Client: The target is a PRC-barrel domain containing protein from Halobacteriales, and the binder is a nanobody.
Target sequence: MASDANITESDEGKNVVGSGGNDIGRVVEVSGGQAHVEPDPDISDTVMSKLGWGSRSEDSFPLDESDIDTVTDNEIRLRSL
Starting binder sequence: QVQLQESGGGLVQAGGSLRLSCTASGRTFRVYDMGWFRQAPGKEREFVATVNRNGDSTDYADSVKGRFTISRDNAKNTVYLQMNSLKPEDTAVYYCAARIFSSSNSPGRYQYWGQGTQVTVSS

Predicted structure:
């Protein structure tokens, strides 16, 4: 059984949600144990900035493991947002 | 980013059938929800059908329910639109589209679009 913080390719396609359940994005690729997330088109600039996702010209962004609270069968929930 | 290309359009007689395909390249197809839209001359682009990333949830515009079926084959990076009992009113450019959310509160929002394929239904 993998640890809660270990991201694998089986996590591709999972929704990424904030601590209150708000939509953040979707995992579109896992490479080297790192999830790459395409942001929700409605995501606020404030949330983008807090995640270190600086430019909307990029299609996807790496999700820092330090931002992850839990990984379930259906979603990745972030610690605070 | 994902790139989409439609095929299978053409001329067909009213009452006939046609199957459209849309092949994705680039980012992993299986993570996207997919949809079909259409645009007739002088009209706004309208929703036709959508299927979620797993293929187990679909929705249709009222005008096509019972006649059109959306499906997907994630192993082939392809989404299909089976169109039966075609009517002249179905004449349009048909567009394949992709979005990243099945749980979003923003219905109908699609981020990636194909170039379209013409379907012409003659009476």
């Amino acid at each position: 059984m993998a640890s809660d913080a270990n991201i694998t390719e089986s996590d591709e396609g999972k929704n990424v949600v904030g601590s209150g359940g708000n939509d953040i994005g979707r995992v579109v690729e896992v490479s080297g144990g790192q999830a790459h997330v395409e942001p929700d088109p409605d995501i606020s600039d404030t949330v983008m900035s807090k995640l270190g996702w600086g430019s909307r010209s990029e299609d996807s962004f790496p999700l820092d493991e330090s931002d992850i609270d839990t990984v379930t069968d259906n979603e990745i929930r972030l610690r605070s947002l | 980013q994902v790139q989409l290309q439609e095929s299978g359009g053409g001329l067909v007689q009213a009452g006939g059938s046609l199957r459209l395909s849309c092949t994705a390249s680039g980012r992993t197809f299986r993570v996207y929800d997919m949809g079909w839209f259409r645009q007739a001359p002088g009209k706004e682009r309208e929703f036709v059908a959508t299927v979620n990333r797993n293929g187990d949830s679909t929705d249709y515009a009222d005008s096509v329910k019972g006649r059109f079926t959306i499906s997907r084959d994630n192993a082939k990076n392809t989404v299909y639109l089976q169109m039966n009992s075609l009517k002249p009113e179905d004449t349009a450019v048909y567009y394949c589209a992709a979005r990243i959310f099945s749980s979003s509160n923003s219905p109908g929002r699609y981020q990636y679009w194909g170039q379209g394929t013409q379907v012409t239904v003659s009476s």

Consultant: Every structure and binding result we discuss is computed rather than measured, and any of them could be wrong.

Client: Does Val31Phe, in the first CDR loop, improve predicted binding to the target?

Consultant: No, it is predicted to make binding worse, so the starting design remains the baseline. Residues are numbered straight along each chain, by the way. The model can't settle on how either version docks, so there are no contacts to explain the drop. The substitution swaps a small greasy side chain for a large aromatic one, and that alone doesn't help here.

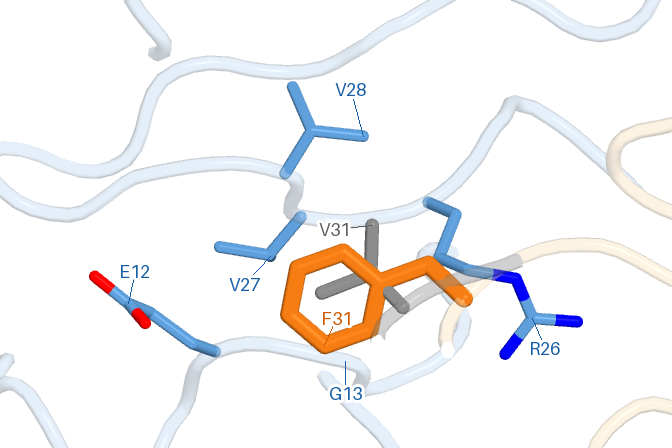
Close-up of Val31Phe, with the old side chain in gray, the new one in orange and target residues including Glu12, Gly13 and Val28 in blue. Each close-up shows one of several predicted models, with close polar atoms joined by dashes; only those that persist from model to model count as bonds in the text.

Client: I'm tempted to drop Tyr32His, next door in the same loop, from the panel. Would that mean missing a better binder?

Consultant: No, drop it; predicted binding declines and the baseline stands. Histidine is still a ring, but smaller and more polar than tyrosine. Neither version has a trustworthy docked position, so what Tyr32 does for the starting design remains unknown.

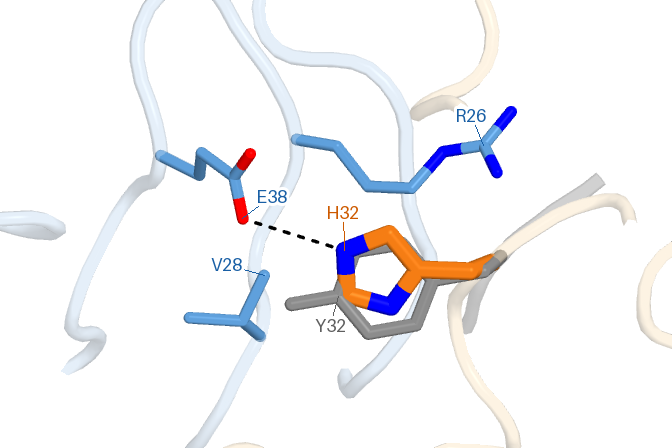
Close-up of Tyr32His, with target residues Arg26, Val28 and Glu38.

Client: Pick the right word for the Val31Lys variant's predicted binding: stronger or weaker?

Consultant: Weaker, so the baseline keeps Val31. Lysine puts a positive charge where valine was neutral and greasy. The target is rich in Asp and Glu, which might seem to invite that charge, but the prediction shows no benefit. With no reliable pose before or after, the reason stays open.

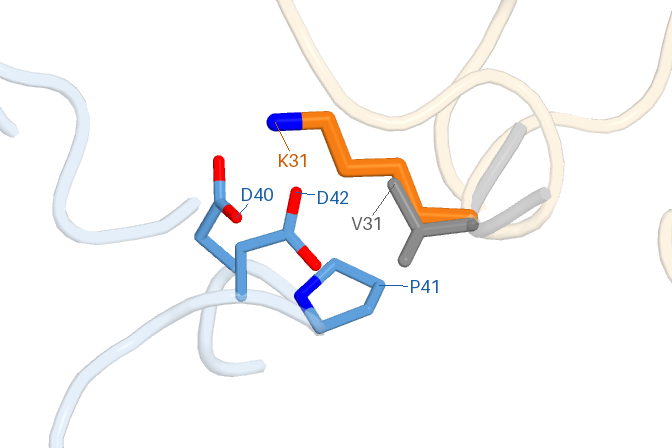
Close-up of Val31Lys, with the old binder laid onto the new pose and target residues Asp40, Pro41 and Asp42.

Client: Does Arg27Leu, near the start of the first CDR loop, improve predicted binding?

Consultant: No, the model expects it to bind worse, and Arg27 stays in the baseline. Leucine removes a positive charge. Against such an acidic target that could plausibly cost something, though neither version is placed well enough to show which target residue, if any, Arg27 meets.

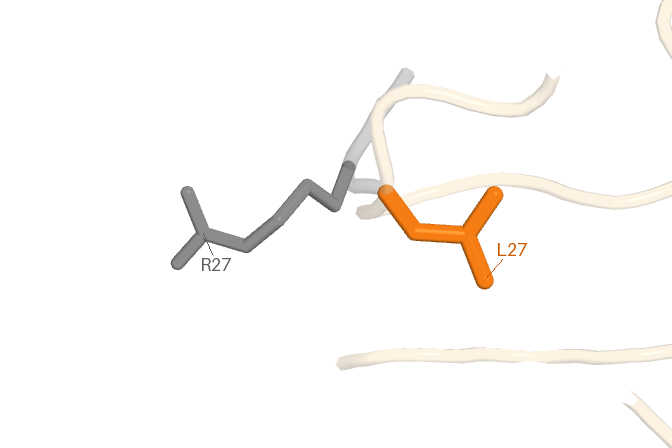
Close-up of Arg27Leu, with the old binder laid onto the new pose and no target residue close enough to be drawn.

Client: I'm tempted to drop Arg109Trp, in the third CDR loop, from the panel. Would that mean missing a better binder?

Consultant: No, drop it; binding is predicted to decline, so the baseline is unchanged. This substitution also gives up a positive charge, here for a bulky aromatic ring. Loss of charge is a reasonable suspect, but the docking is too uncertain to confirm it.

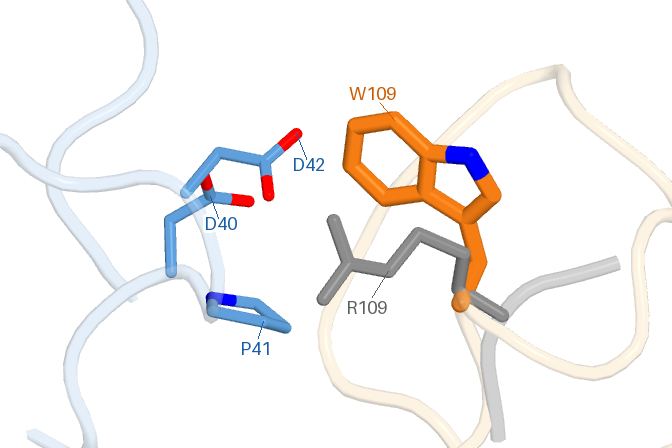
Close-up of Arg109Trp, with target residues Asp40, Pro41 and Asp42.

Client: Pick the right word for the Phe101Gly variant's predicted binding: stronger or weaker? This one is also in the third CDR loop.

Consultant: Neither; the two come out about equal, and the baseline keeps Phe101. Glycine has no side chain, so the whole aromatic ring goes at little predicted cost. That suggests Phe101 contributes little to the starting design, although no dependable pose backs this up.

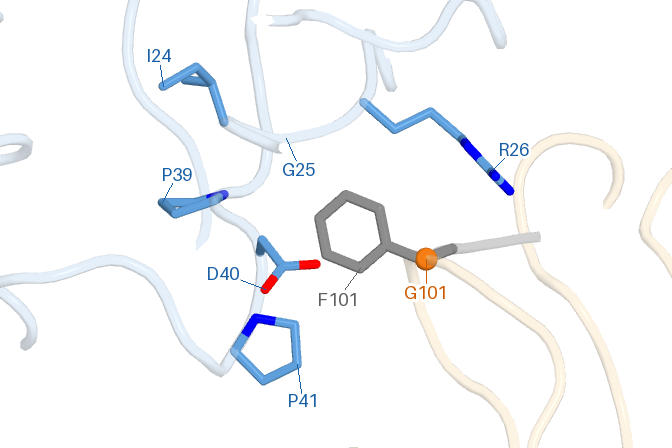
Close-up of Phe101Gly, with target residues including Arg26, Asp40 and Pro41.

Client: Does Val31Leu improve predicted binding to the target?

Consultant: No, it is predicted to make binding worse, and Val31 stays. Leucine is only slightly larger than valine and just as greasy, so neither polarity nor charge accounts for the drop. The contacts can't help either, because the model remains unsure of both poses.

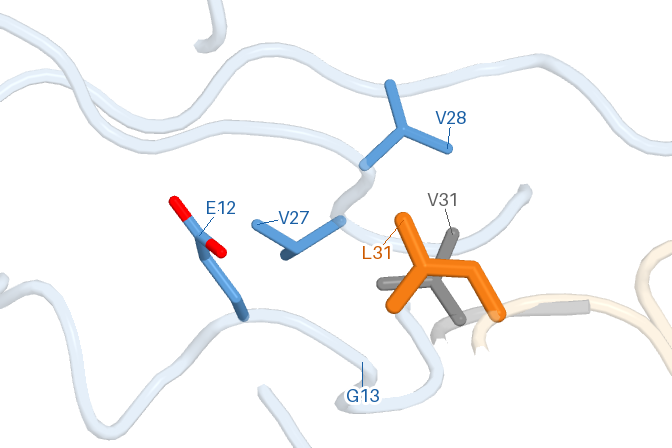
Close-up of Val31Leu, with target residues Glu12, Gly13, Val27 and Val28.

Client: I'm tempted to drop Arg53Trp, in the second CDR loop, from the panel. Would that mean missing a better binder?

Consultant: No, it is predicted to bind about the same, and the baseline keeps Arg53. A charged, flexible side chain gives way to a broad aromatic one with no clear gain or loss. Where either would sit on the target is unresolved.

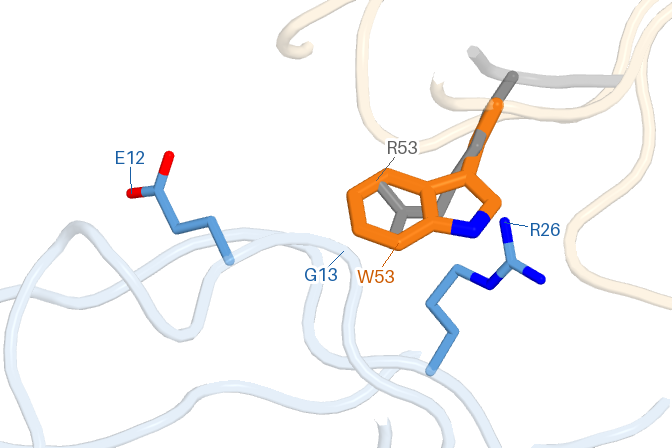
Close-up of Arg53Trp, with target residues Glu12, Gly13 and Arg26.

Client: Pick the right word for the Asp33Gln variant's predicted binding: stronger or weaker? Asp33 is at the end of the first CDR loop.

Consultant: Weaker, so Asp33 stays in the baseline. Glutamine is polar but uncharged, so the negative charge is lost. That charge may matter, but with no settled pose we can't name its partner on the target.

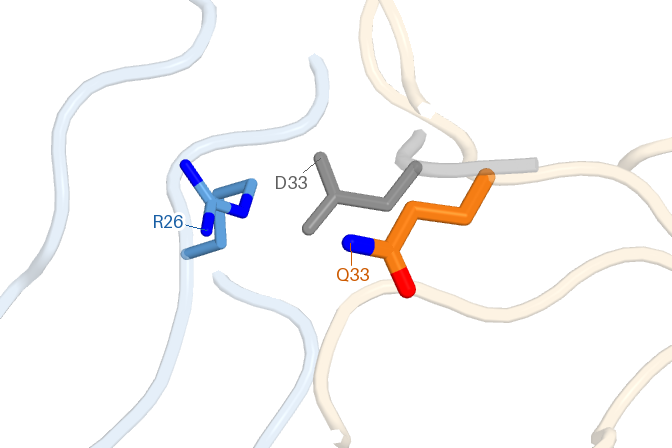
Close-up of Asp33Gln, with target residue Arg26.

Client: Does combining Val31Asp, Arg53Leu and Phe101Thr improve predicted binding?

Consultant: No, the triple variant is predicted to bind worse, and none of its substitutions is carried forward. It adds a negative charge at 31, removes a positive one at 53 and trades an aromatic ring for a small polar group at 101. Extra negative charge facing an acidic target is a possible problem, but the three changes came together and neither design docks convincingly.

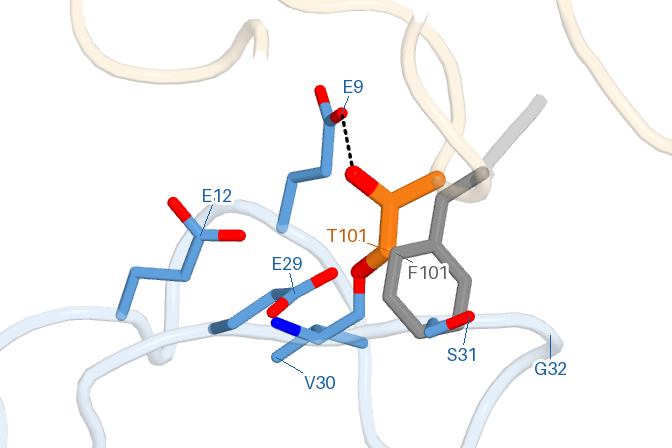
Close-up of Phe101Thr from the triple variant, with the old binder laid onto the new pose and target residues including Glu12, Glu29 and Val30.

Client: I'm tempted to drop another combination, Val31Phe with Arg53Trp and Phe101Met, from the panel. Would that mean missing a better binder?

Consultant: Yes, keep it; it is predicted to bind far better and becomes the new baseline. The model now commits to a pose. Phe31 packs against the target's Glu12, Gly13 and Val28, and its backbone hydrogen-bonds to Arg26. Trp53 packs on Glu12, Gly13 and Arg26, with a hydrogen bond to the backbone of Gly13. Met101 packs against Asn15, Asp23 and Gly25.

On the original baseline, Val31Phe alone looked worse and Arg53Trp alone neutral, while Phe101Met was never tried alone. The credit therefore belongs to the set, perhaps because the three nonpolar surfaces work together.

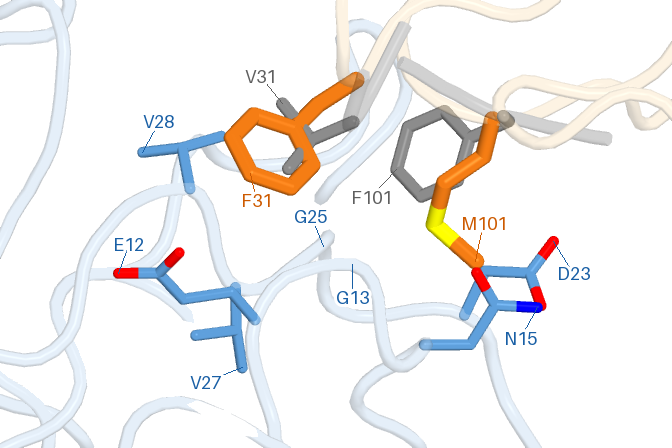
Close-up of Phe101Met and Val31Phe, with target residues including Glu12, Asn15, Gly25 and Val28.

Client: Pick the right word for the Met101His variant's predicted binding against this new baseline: stronger or weaker?

Consultant: Weaker, and by a wide margin; Met101 stays. Methionine lies against Asn15, Asp23 and Gly25 of the target, whereas with histidine the model loses its confident pose altogether. Histidine is more polar and less flexible, so it probably suits that packing role poorly.

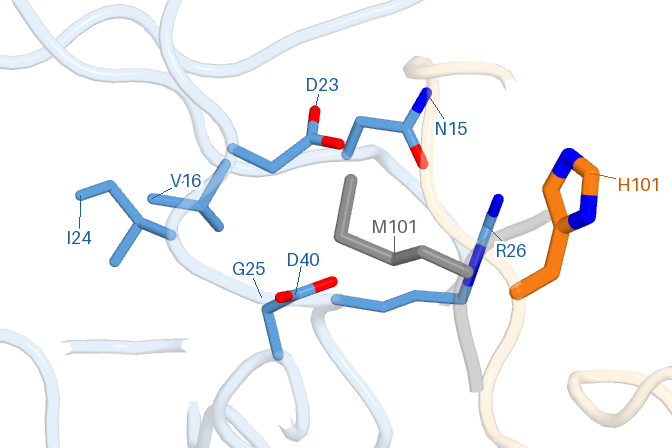
Close-up of Met101His, with target residues including Asn15, Asp23 and Gly25.

Client: Does Gln111Gly, late in the third CDR loop, improve predicted binding?

Consultant: No, it is predicted to make binding far worse, so the baseline keeps Gln111. That glutamine packs on the target's Pro41. Glycine has no side chain to do so, which may be why the docked arrangement is no longer predicted with confidence.

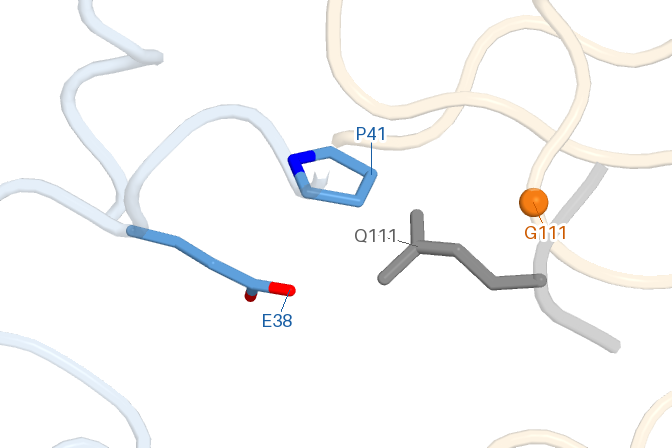
Close-up of Gln111Gly, with target residues Glu38 and Pro41.

Client: I'm tempted to drop Thr28Tyr, in the first CDR loop, from the panel. Would that mean missing a better binder?

Consultant: Yes, keep it; predicted binding improves, and Tyr28 joins the baseline. Thr28 makes no lasting contact with the target. Tyr28 packs on Val28, Asp59 and Ser60 of the target and hydrogen-bonds to Glu29 and Ser60. The neighboring Arg27 also gains a salt bridge with Glu29. Tyrosine likely suits this spot because it offers both a broad ring and a polar hydroxyl.

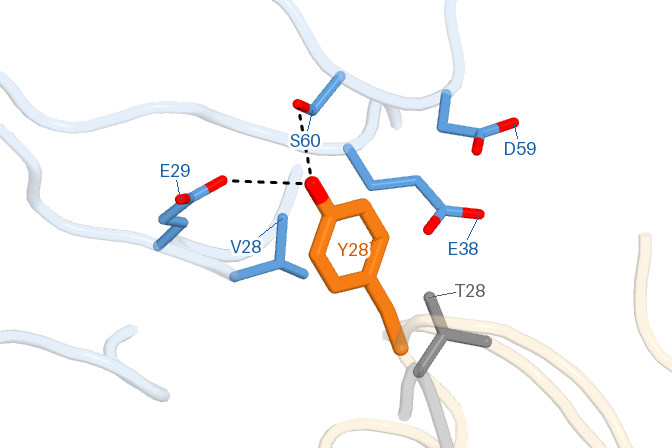
Close-up of Thr28Tyr, with target residues including Val28, Glu29, Asp59 and Ser60.

Client: Pick the right word for the predicted binding of a variant combining Phe31Trp, Arg99Ile and Gln111Trp: stronger or weaker?

Consultant: Weaker, by a large margin, and the baseline is untouched. Before the change, Phe31 packs on Glu12, Gly13 and Val28, Arg99 forms salt bridges with Asp40 and Asp42 while packing on Pro41, and Gln111 also packs on Pro41. Afterward, the model can't place the binder reliably. Isoleucine can't replace arginine's charge, but with three substitutions at once, the blame can't be assigned.

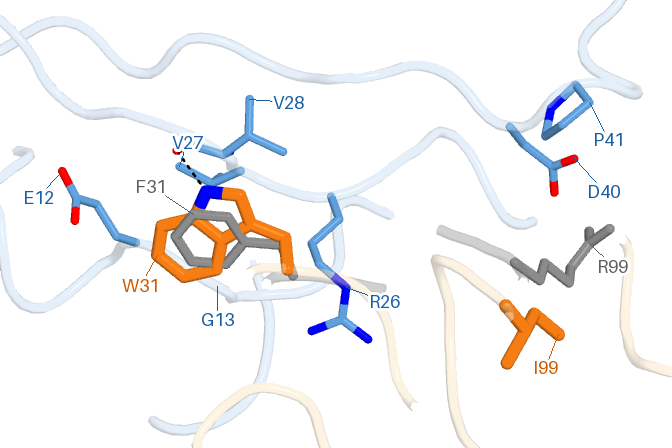
Close-up of Phe31Trp and Arg99Ile, with target residues including Glu12, Val28, Asp40 and Pro41.

Client: Does Tyr32His improve predicted binding now that the baseline has changed?

Consultant: No, it's predicted to be roughly neutral, so the baseline keeps Tyr32. Tyrosine both packs on and hydrogen-bonds to the target's Glu38. Histidine gives up the packing but keeps the hydrogen bond. Elsewhere, Tyr112 gains a hydrogen bond to Glu38 and the backbone of Gln1 gains one to Asp59, which may offset the loss.

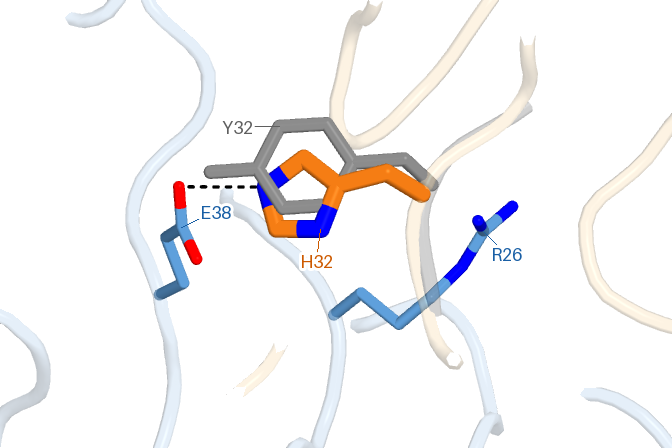
Close-up of Tyr32His in the later baseline, with target residues Arg26 and Glu38.

Client: I'm tempted to drop Tyr32Val from the panel. Would that mean missing a better binder?

Consultant: No, drop it; binding is predicted to fall sharply, and Tyr32 remains. Valine has no polar group to hydrogen-bond with Glu38, and it makes no steady contact with the target. Nearby contacts shift too: Arg27 moves its salt bridge from Glu29 to Asp59, Tyr28 loses its hydrogen bond to Glu29, and Trp53 no longer packs on Arg26. Losing the polar link to Glu38 is the likeliest reason, since histidine keeps it and holds level.

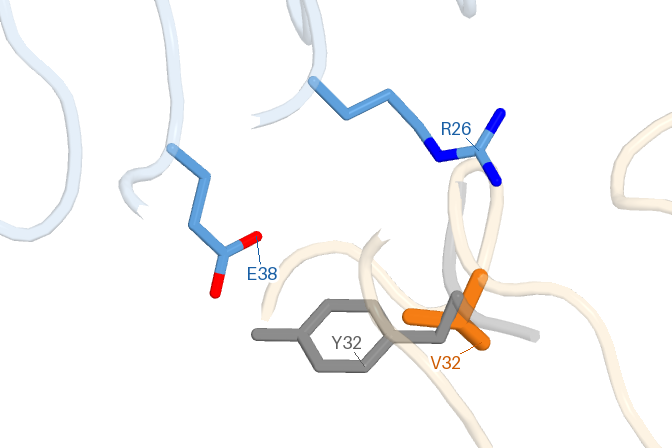
Close-up of Tyr32Val, with target residues Arg26 and Glu38.

Client: Pick the right word for the Gln111Asn variant's predicted binding: stronger or weaker?

Consultant: Stronger, and Asn111 enters the baseline. It still packs on Pro41, as glutamine does, and adds a hydrogen bond to Asp42. Gln1 also gains hydrogen bonds, through its backbone to Glu38 and through its side chain to the backbone of Arg56, while Ile100 now packs on Asp40. In exchange, Arg99 loses its packing on Pro41 and its salt bridges with Asp40 and Asp42. The new polar contacts plausibly outweigh that loss.

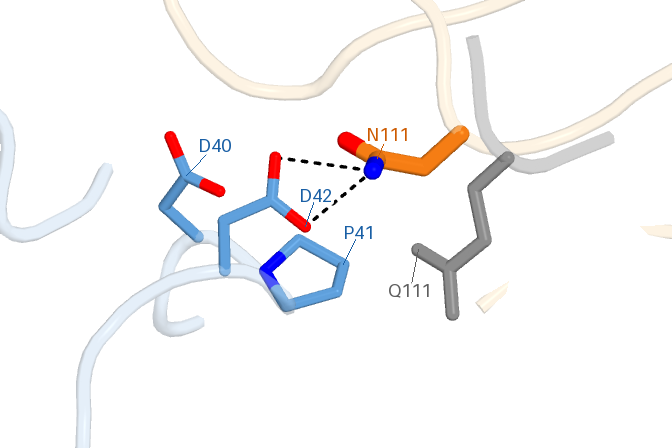
Close-up of Gln111Asn, with target residues Asp40, Pro41 and Asp42.

Client: Does combining Ile100Leu, Ser102Ala and Arg109Lys, all in the third CDR loop, improve predicted binding?

Consultant: No, it's predicted to be about level, so none of the three is adopted. Leu100 keeps its backbone hydrogen bond to Arg26 and its packing on Arg26 and Glu38, but leaves Asp40. Ser102 loses its hydrogen bond to Arg26, though Ala102 makes a backbone one to Asn15. Arg109 has salt bridges with Asp23, Asp40 and Asp42, while Lys109 makes no steady contact. Arg27 also switches from Glu29 to Asp59, and hydrogen bonds from Gln1 to Arg56 and Tyr28 to Glu29 disappear. The contacts don't explain why so many losses cost so little.

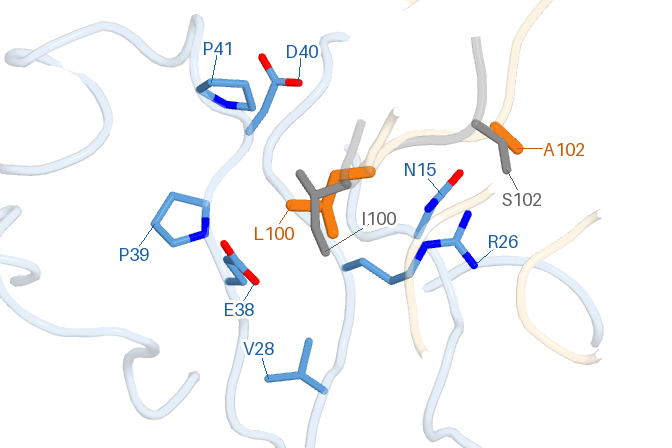
Close-up of Ile100Leu and Ser102Ala, with target residues including Asn15, Arg26, Glu38 and Asp40.

Client: Which design finishes as the overall best?

Consultant: The last baseline, carrying Thr28Tyr, Val31Phe, Arg53Trp, Phe101Met and Gln111Asn. It is predicted to bind far better than the starting design, in a pose the model is confident about.
Final binder sequence: QVQLQESGGGLVQAGGSLRLSCTASGRYFRFYDMGWFRQAPGKEREFVATVNWNGDSTDYADSVKGRFTISRDNAKNTVYLQMNSLKPEDTAVYYCAARIMSSSNSPGRYNYWGQGTQVTVSS

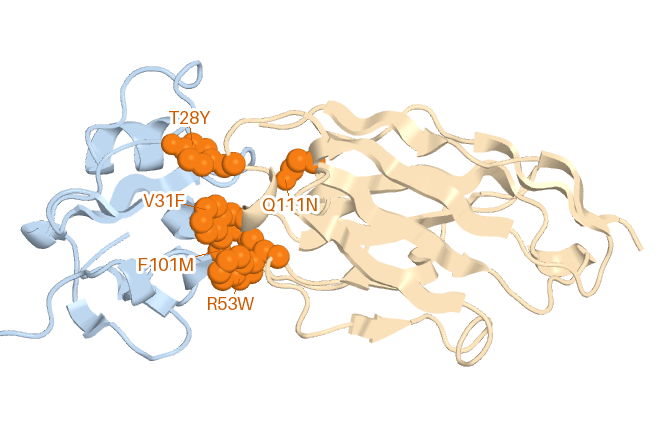
The whole final complex, with the target in pale blue, the binder in pale orange and the side chains that differ from the start as orange spheres.

Client: So what does this target want from a binder?

Consultant: The predictions favor nonpolar surface at the center, ringed by polar and charged groups that answer the target's own charges. At 31, 53 and 101, they favor Phe, Trp and Met as a set, packing around Glu12, Gly13, Asn15, Gly25 and Val28. Phe31 and Trp53 showed no benefit alone on the starting design, so they shouldn't be treated as independent gains. Once the set is in place, a polar His at 101 is best avoided.

Position 28 favors Tyr, which combines packing with hydrogen bonds to Glu29 and Ser60. Position 32 needs a side chain that can hydrogen-bond to Glu38: Tyr is the safer choice, His matched it only in the improved design, and Val fails badly. Position 111 favors Asn, which packs on Pro41 and reaches Asp42. Gln is a weaker second, and Gly should be avoided.

Charge deserves care as well. Arg27 pairs with Glu29 and Asp33 with Arg26 in the final model, and replacing either with an uncharged residue looked worse, though those tests were made before there was a reliable pose. At 109, Arg faces Asp23, Asp40 and Asp42. Trp looked worse there, while Lys was tolerated as part of a triple change, so a positive charge seems sensible but those exact salt bridges may not be essential. The same caution applies to Arg99, whose salt bridges vanished in a variant that was still predicted to improve.